Target, a glyoxalase from Micrococcaceae: MPSGEPYESAPAETEFGLGLHHVQLALPLGGEDACREFYVGVLGLTEVQKPLVLAARGGLWVRADNLEIHLGVEEDFRPQKKAHPGILVANIDALSHRLEAHGHALEWDANFPGMRRFYVWDNNGNRLEFLSPQARN

Starting antibody Fv, numbered sequentially along each chain: VH: EVQLVESGGGLVQPGGSLRLSCAASGFTSSDYIDHWVRQAPGKGLEWVARILSSNGYKRYADSVKGRFTISADTSKNTAYLQMNSLRAEDTAVYYCSRDEWGATIYRDVWGQGTLVTVSS VL: DIQMTQSPSSLSASVGDRVTITCRASQDGNFTVAWYQQKPGKAPKLLIYSDDKLQSGVPSRFSGSRSGTDFTLTISSLQPEDFATYYCQQRGRIPATFGQGTKVEIK

In silico complex, binder last:
């Protein structure tokens, strides 16, 4: 690897063929509309129908591109302060402007070498991280 | 030059219906949100409804939920507000507005407003 | 619902005055505030969004700030074209409520 540059290597392959199917987040009882406002109404994800056997639990599933998020109702919900998904974004500047225009403040962070990233919170207080590789000269 | 033009306002009896149109021109982004905002005579602004261009997601103020429907026809670059079961308290100037954004742009554009009067 | 309480409801000021208008949100949360100017018979015009970001084409005498649930619009040196009604609006939560408005009049 070139001296002074960020470390890059191919991911390890396993005999199991691991891949990420979805991320599970939580919401409070009755928090589904607040989630829809953010994930569907701001991020532009599509709500998909849950299997009928699971629909009675409440919550919602949202999907776009290669991203799927399941939002499940949690008794005594409190948003996690540290745990959060990191989501790759092709056009992070456009996403940041969309979020700000819809009334969501961003927390930009420069501490990840080689990445541009910001944090944002959904309407129930779950933290999300959006990031994009920084262009090299 | 970007522009929004409302039409379809007028006088209507309680219980009646109107459809407002918001014709957009000069916009270049596919990433925007259309709003309806109303203002009763001598009163402040009240948000009514919005629709997100990318997925058609809609939201309504409680005062109009179940009676009003926001929609869009992207082939005509026009948003609509279908107003049913109209009441005297729906009397207002109705504005449409568009927030349009991208990597380098943000525009907040309003139409001129169209008056809706609900009276016996 | 988040209620936005504007104060004062009206004020009188002279050209050159510093004018401050406040909105208070009924609760803290994940939202920001926009500020609009409206003249009689005209549509509202966006001045400030995301609490403190100046809209393109708006004079730099307008500024916005936030402290907790208190949001402030400041006009540093009032001009003749600034006599109007001003509204705050919270964005990020539905309904996207407006404040009641503040009328700025000639003293």
């Amino acid at each position: 690897m070139p001296s002074g540059e960020p470390y890059e290597s191919a991911p390890a392959e396993t005999e199991f063929g691991l891949g990420l199917h979805h991320v599970q987040l939580a919401l409070p009882l009755g928090g589904e509309d607040a989630c829809r406002e953010f994930y569907v109404g701001v991020l532009g994800l599509t709500e998909v129908q849950k299997p009928l056997v699971l629909a009675a639990r409440g919550g919602l599933w949202v999907r776009a591109d290669n991203l799927e998020i399941h939002l499940g109702v949690e008794e005594d919900f409190r948003p996690q302060k540290k745990a959060h998904p990191g989501i790759l974004v092709a056009n992070i500047d456009a996403l940041s402007h969309r979020l700000e225009a819809h009334g969501h403040a961003l927390e930009w962070d420069a501490n990840f070498p080689g990445m541009r990233r910001f944090y944002v919170w959904d309407n129930n207080g779950n933290r999300l991280e959006f990031l994009s590789p920084q262009a090299r000269n | 030059e970007v522009q929004l033009v409302e039409s379809g306002g007028g006088l209507v009896q309680p219980g009646g219906s109107l459809r407002l149109s918001c014709a957009a021109s000069g916009f270049t982004s596919s990433d925007y949100i259309d709003h309806w905002v109303r203002q009763a005579p001598g009163k402040g602004l009240e948000w009514v409804a919005r629709i997100l261009s990318s997925n058609g997601y809609k939201r309504y103020a409680d005062s109009v939920k179940g009676r009003f429907t926001i929609s869009a026809d992207t082939s005509k670059n026009t948003a609509y507000l279908q107003m049913n079961s109209l009441r005297a308290e729906d009397t207002a100037v109705y504005y449409c507005s568009r927030d349009e954004w991208g990597a380098t742009i943000y525009r907040d554009v309003w139409g001129q407003g169209t008056l809706v009067t609900v009276s016996s | 619902d988040i209620q936005m309480t504007q104060s004062p409801s009206s004020l009188s000021a002279s050209v050159g005055d510093r004018v401050t208008i406040t909105c208070r949100a009924s609760q803290d949360g994940n939202f920001t505030v926009a500020w609009y100017q409206q003249k009689p018979g005209k549509a509202p015009k966006l001045l400030i969004y995301s609490d403190d970001k100046l809209q393109s084409g708006v004079p730099s005498r307008f500024s916005g700030s936030r402290s907790g649930t208190d949001f402030t619009l400041t006009i540093s040196s009032l001009q003749p074209e600034d006599f109007a009604t001003y509204y705050c609006q919270q964005r990020g939560r539905i309904p996207a409520t407006f404040g009641q408005g503040t009328k700025v009049e000639i003293k």

Every structure and binding outcome here is a computed prediction, not a measurement.

## Mutant 1

Q: VH N55 hydrogen-bonds to the backbone of target V40, G44 and L45, and VL R93 to that of N123. Would VH N55->K with VL R93->L bind better or worse than the starting baseline?

A: Far worse, by prediction. No reliable pose emerges. Lost backbone bonds may be responsible, but neither mutation can be singled out.

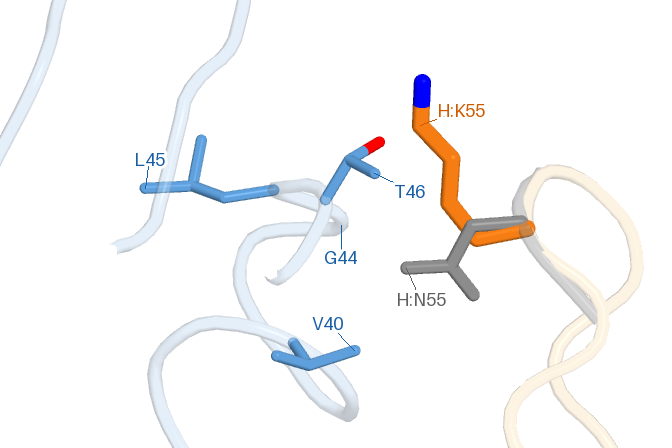
VH N55->K, overlaid on the baseline pose near target V40, G44 and L45, with the old side chain gray, the new orange and the target blue. The close-ups each come from a single predicted structure, whose polar contacts are dashed; some don't hold up in repeat predictions, and the text doesn't count them.

## Mutant 2

Q: VL R91 hydrogen-bonds to target A101's backbone, and VL I94 rests against target E37. Does VL R91->K with VL I94->L raise binding?

A: It doesn't; predicted binding is flat. The lysine only grazes target A101 through G103, while leucine keeps the E37 contact. The arginine's bond seems dispensable.

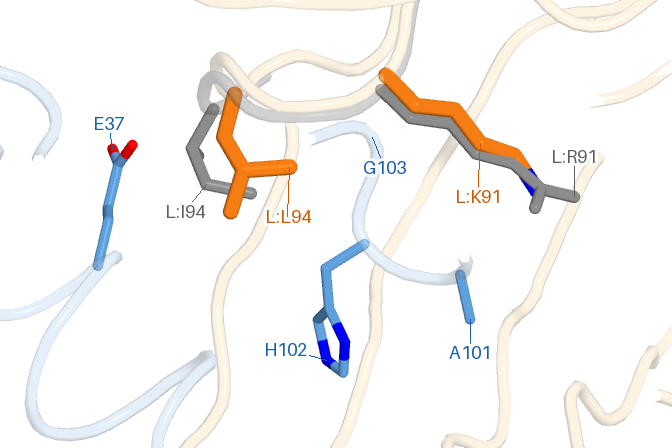
VL R91->K and I94->L near target E37 and A101 through G103.

## Mutant 3

Q: VH N55 bonds to target backbone around V40, while VL N30 hydrogen-bonds to target H104 and the W121 and D122 backbone. Is VH N55->E with VL N30->M worth synthesizing for tighter binding?

A: No, it is predicted to bind far worse. Its placement is uncertain. Neither new side chain can donate hydrogen bonds as asparagine does, which may explain the drop.

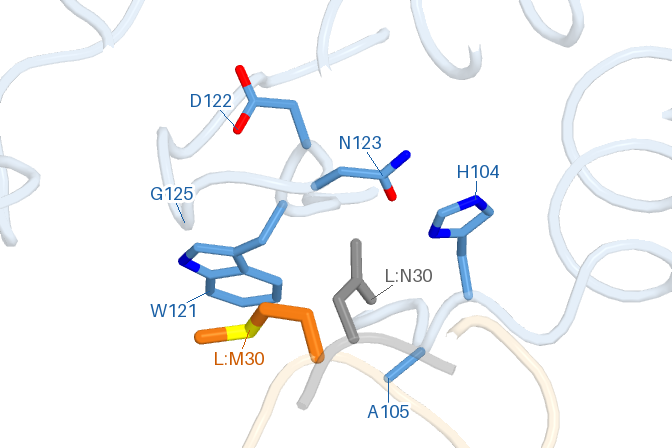
VL N30->M near target H104, W121 and D122.

## Mutant 4

Q: VH D31 and VL K53 form salt bridges with target R98 and E100, respectively. Does VH D31->H with VL K53->H weaken the binder?

A: Not weaker, just about equivalent in the model. VH H31 hardly reaches R98, but VL H53 hydrogen-bonds to E100, which VL S50 now contacts too. Neither bridge appears essential.

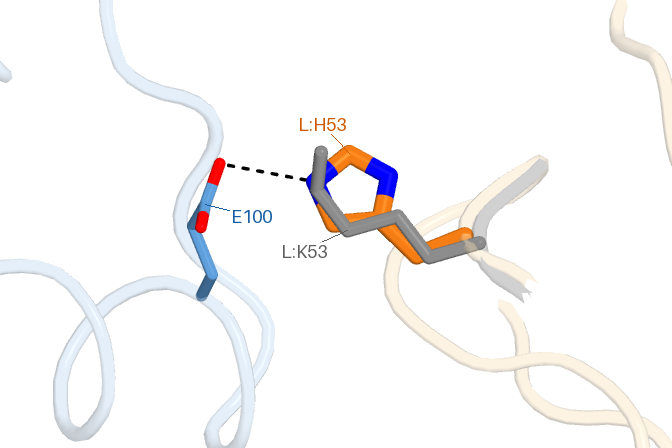
VL K53->H beside target E100.

## Mutant 5

Q: VL T32 lies against target G103 and A105, and VL I94 against E37. Does VL T32->Q with VL I94->Y hold on as well as the baseline?

A: No, it is predicted to hold less well. Both positions keep their partners, and two hydrogen bonds appear elsewhere, so the contacts don't explain the decline.

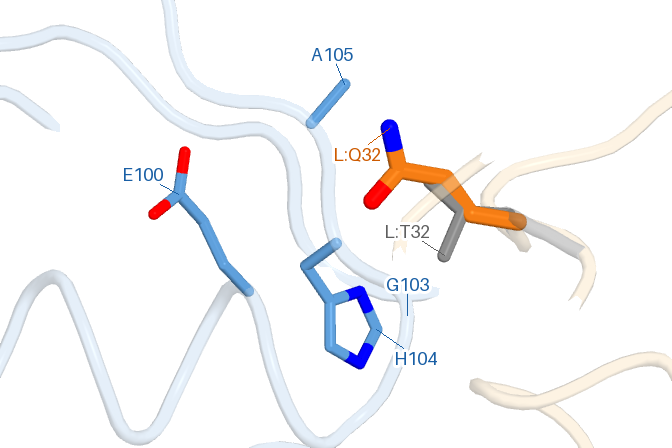
VL T32->Q near target G103 through A105.

## Mutant 6

Q: VH Y57 covers target R36, V40 and G41, while VL N30 bonds to H104, W121 and D122. Would VH Y57->W with VL N30->G bind better or worse?

A: Worse, the model predicts. Tryptophan contacts target R36, E37 and V40, and glycine makes only a backbone bond with A105. VH N55 also loses its bonds to target V40 and G44. Losses at both asparagines plausibly outweigh the gains, including a salt bridge from VH R50 to target E37.

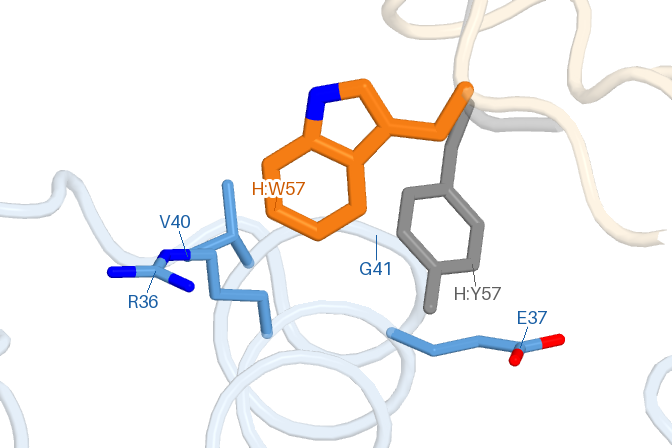
VH Y57->W near target R36, E37 and V40, with the baseline overlaid on the new pose.

## Mutant 7

Q: VH Y57 sits against target R36, V40 and G41, and VH A103 skims N91, D93, A94 and H97. Does VH Y57->K with VH A103->R raise binding?

A: It doesn't; predicted binding falls sharply. No dependable pose is found. Removing the ring or crowding the target helix around H97 could contribute.

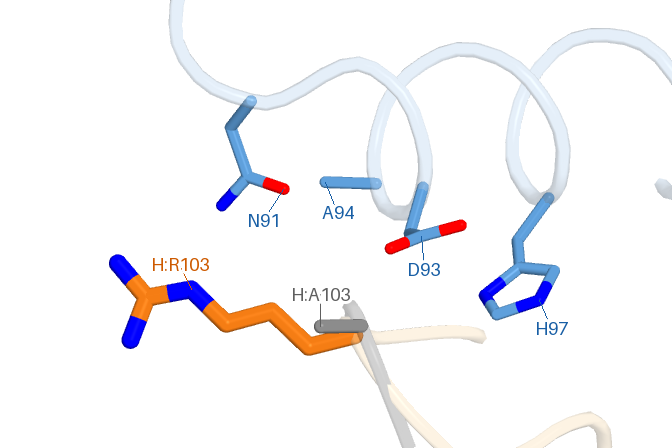
VH A103->R near target N91, D93, A94 and H97.

## Mutant 8

Q: VH Y57 touches target R36, V40 and G41, whereas VH I105 has no lasting target contact. Is VH Y57->R with VH I105->Y worth making for tighter binding?

A: Yes, likely: predicted binding improves, and this becomes the baseline. VH R57 rests on target V40, and VH Y105 finds no stable partner. Elsewhere, VH R50 bridges to target E37 and VL N30 adds backbone bonds to H104 and A105, though VH N55 releases G44 and L45. The benefit may be indirect, and neither mutation can claim it alone.

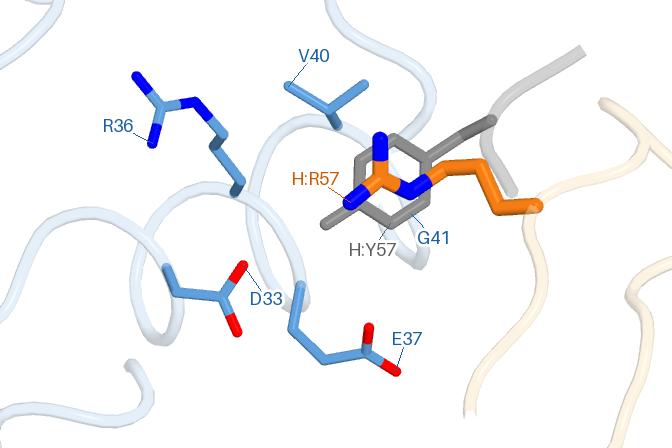
VH Y57->R near target R36, E37, V40 and G41.

## Mutant 9

Q: VH S54 brushes target G41 and R98, and VH R57 contacts V40. Does VH S54->A with VH R57->K make a weaker binder?

A: Yes, a far weaker one by prediction, with no trustworthy pose. Both mutants carrying VH K57 fare badly, hinting that positive charge alone is insufficient there, although each has a second mutation.

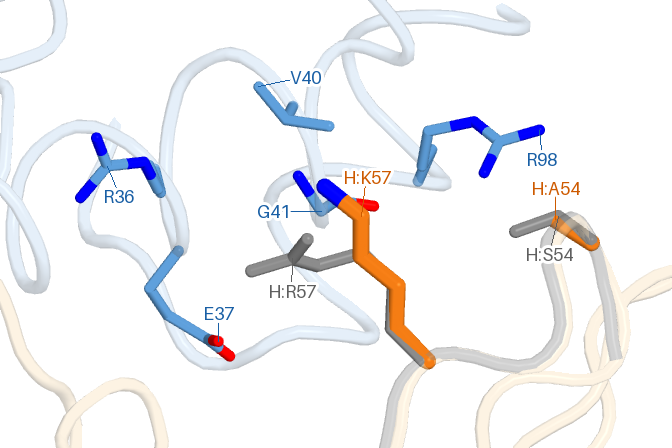
VH S54->A and R57->K, overlaid on the baseline pose near target V40, G41 and R98.

## Mutant 10

Q: VL G92 shares a backbone hydrogen bond with target H102, and VL R93 lies against N123 and bonds to its backbone. Does VL G92->R with VL R93->T still hold on as well?

A: No, its computed hold is much poorer. VL R92 keeps the backbone bond and presses against target G103 and H104, but VL T93 disengages and VL N30 loses its H104 bonds. Bulk in place of glycine may disturb these neighbors.

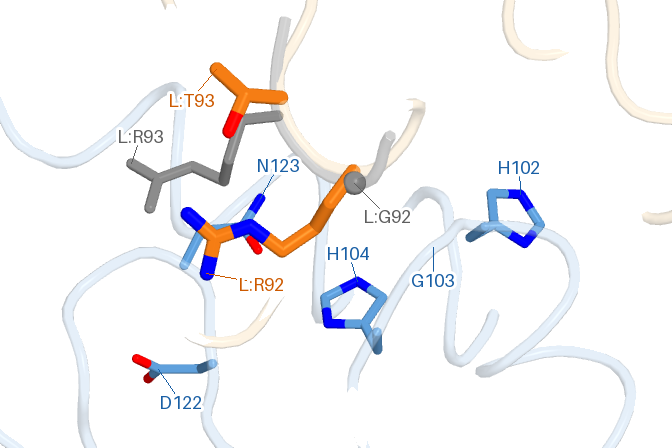
VL G92->R and R93->T near target H102, H104 and N123.

## Mutant 11

Q: VH L52 leans on target G41, and VL R91 now only grazes H102 and G103. Would VH L52->D with VL R91->K bind better or worse?

A: Better, by prediction, and both mutations join the baseline. VH D52 forms a salt bridge with target R98 and a hydrogen bond with H102, while VH S54 also bonds to R98. VL K91 remains peripheral. A carboxylate complementing this basic patch is the likelier explanation, though it is not tested alone.

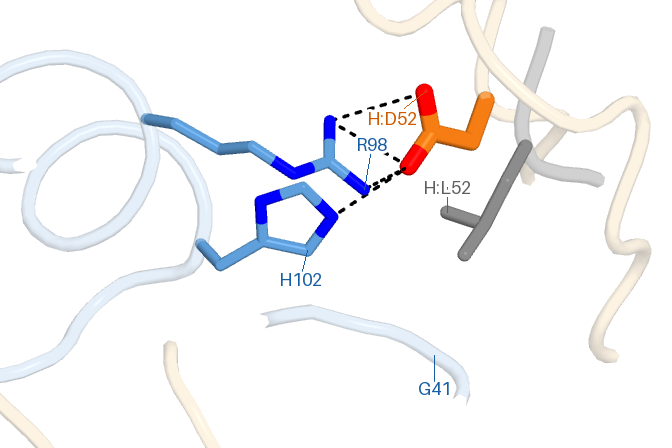
VH L52->D near target G41, R98 and H102.

## Mutant 12

Q: VH S54 hydrogen-bonds to target R98, and VH N55 now to G41's backbone. Does VH S54->E with VH N55->S raise binding?

A: It doesn't; it greatly lowers predicted binding. Glutamate touches R98 without a salt bridge, and serine scarcely reaches G41. Although VH D31 bridges to R98, losing both hydrogen bonds probably costs more.

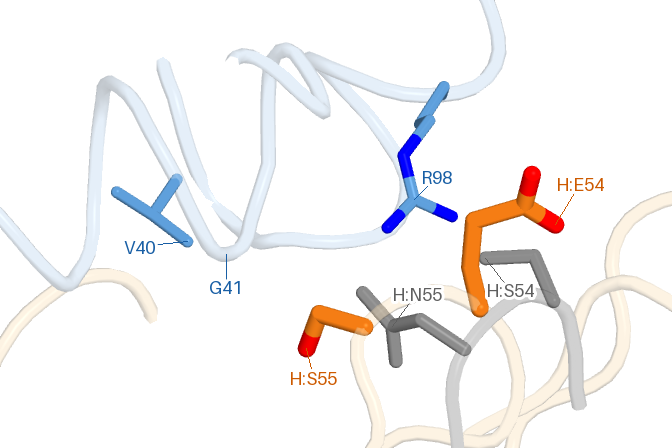
VH S54->E and N55->S near target V40, G41 and R98.

## Mutant 13

Q: VH I33 contacts target H102, while VH R57 now bridges to E37 and touches G41. Is VH I33->F with VH R57->Y worth synthesizing for tighter binding?

A: No, it is expected to bind worse. Phenylalanine reaches target A101 and H102, and tyrosine retains G41, but E37 loses its bridges to VH positions 50 and 57. That lost charge pairing is the probable cause.

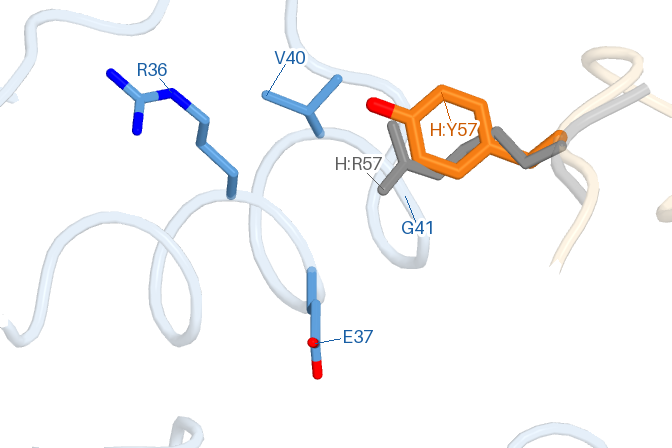
VH R57->Y near target E37 and G41.

## Mutant 14

Q: VH A103 skims target H97, and VL N30 hydrogen-bonds to H104 and W121 through N123. Does VH A103->T with VL N30->Y weaken the binder?

A: Yes, the prediction is far weaker. Threonine stays marginal, while tyrosine lies against target W121 and N123 through G125 without hydrogen bonds. Packing seems a poor substitute for the asparagine's polar network.

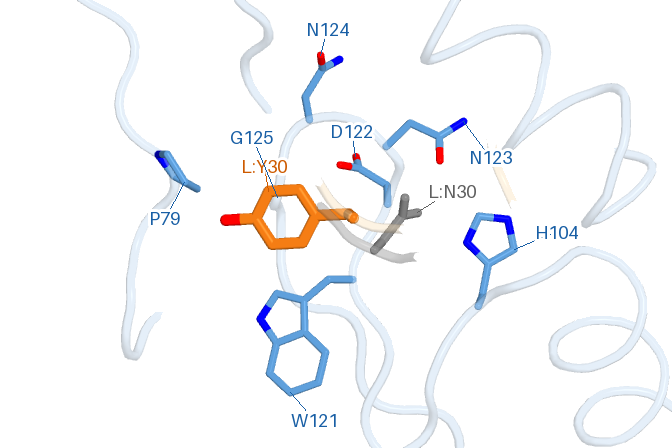
VL N30->Y near target H104 and W121 through G125.

## Mutant 15

Q: VH I33 rests on target H102, and VH G102 only brushes H97. Does VH I33->L with VH G102->R hold on as well as before?

A: Yes, about as well in the model, so the baseline stays. Leucine contacts target A101 and H102, and arginine hardly engages. VH Y106 gains contact with target H97 while VL R93 loses N123, changes that may cancel.

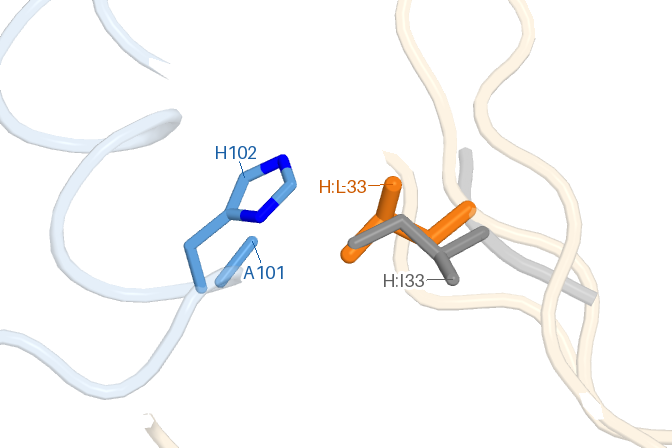
VH I33->L near target A101 and H102.

## What this target wants

The best design carries VH L52->D, Y57->R and I105->Y plus VL R91->K. It has a confidently modeled interface and is predicted to bind far better than the start.

Its sequence: VH: EVQLVESGGGLVQPGGSLRLSCAASGFTSSDYIDHWVRQAPGKGLEWVARIDSSNGRKRYADSVKGRFTISADTSKNTAYLQMNSLRAEDTAVYYCSRDEWGATYYRDVWGQGTLVTVSS VL: DIQMTQSPSSLSASVGDRVTITCRASQDGNFTVAWYQQKPGKAPKLLIYSDDKLQSGVPSRFSGSRSGTDFTLTISSLQPEDFATYYCQQKGRIPATFGQGTKVEIK

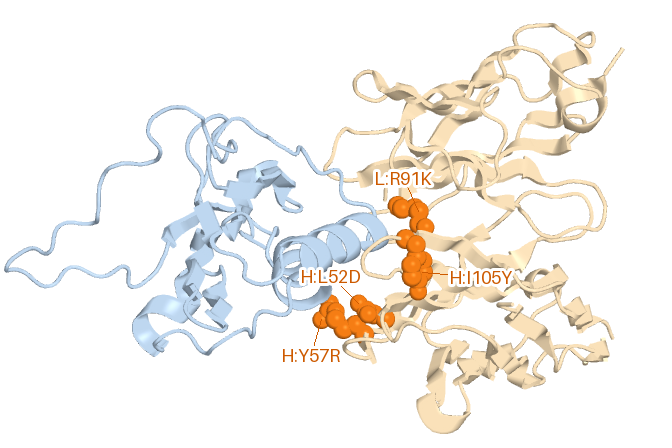
The final complex, with the target pale blue, the binder pale orange and mutated side chains as orange spheres.

The predictions favor complementary charges at two target helices: arginines at VH 50, 57 and 59 around target E37, and aspartate at VH 52, supported by VH S54, facing target R98. They also favor asparagine at VL 30 and VH 55 to hydrogen-bond with target backbone, and glycine at VL 92 beside target H102. VH I33 and W101 supply hydrophobic packing along the target's H97 to H102 stretch.

Mutations come in pairs here, so individual roles remain inferences. With that caution, the predictions argue against replacing either asparagine, putting lysine or an aromatic ring at VH 57, removing the VH S54 hydroxyl, or adding bulk at VL 92.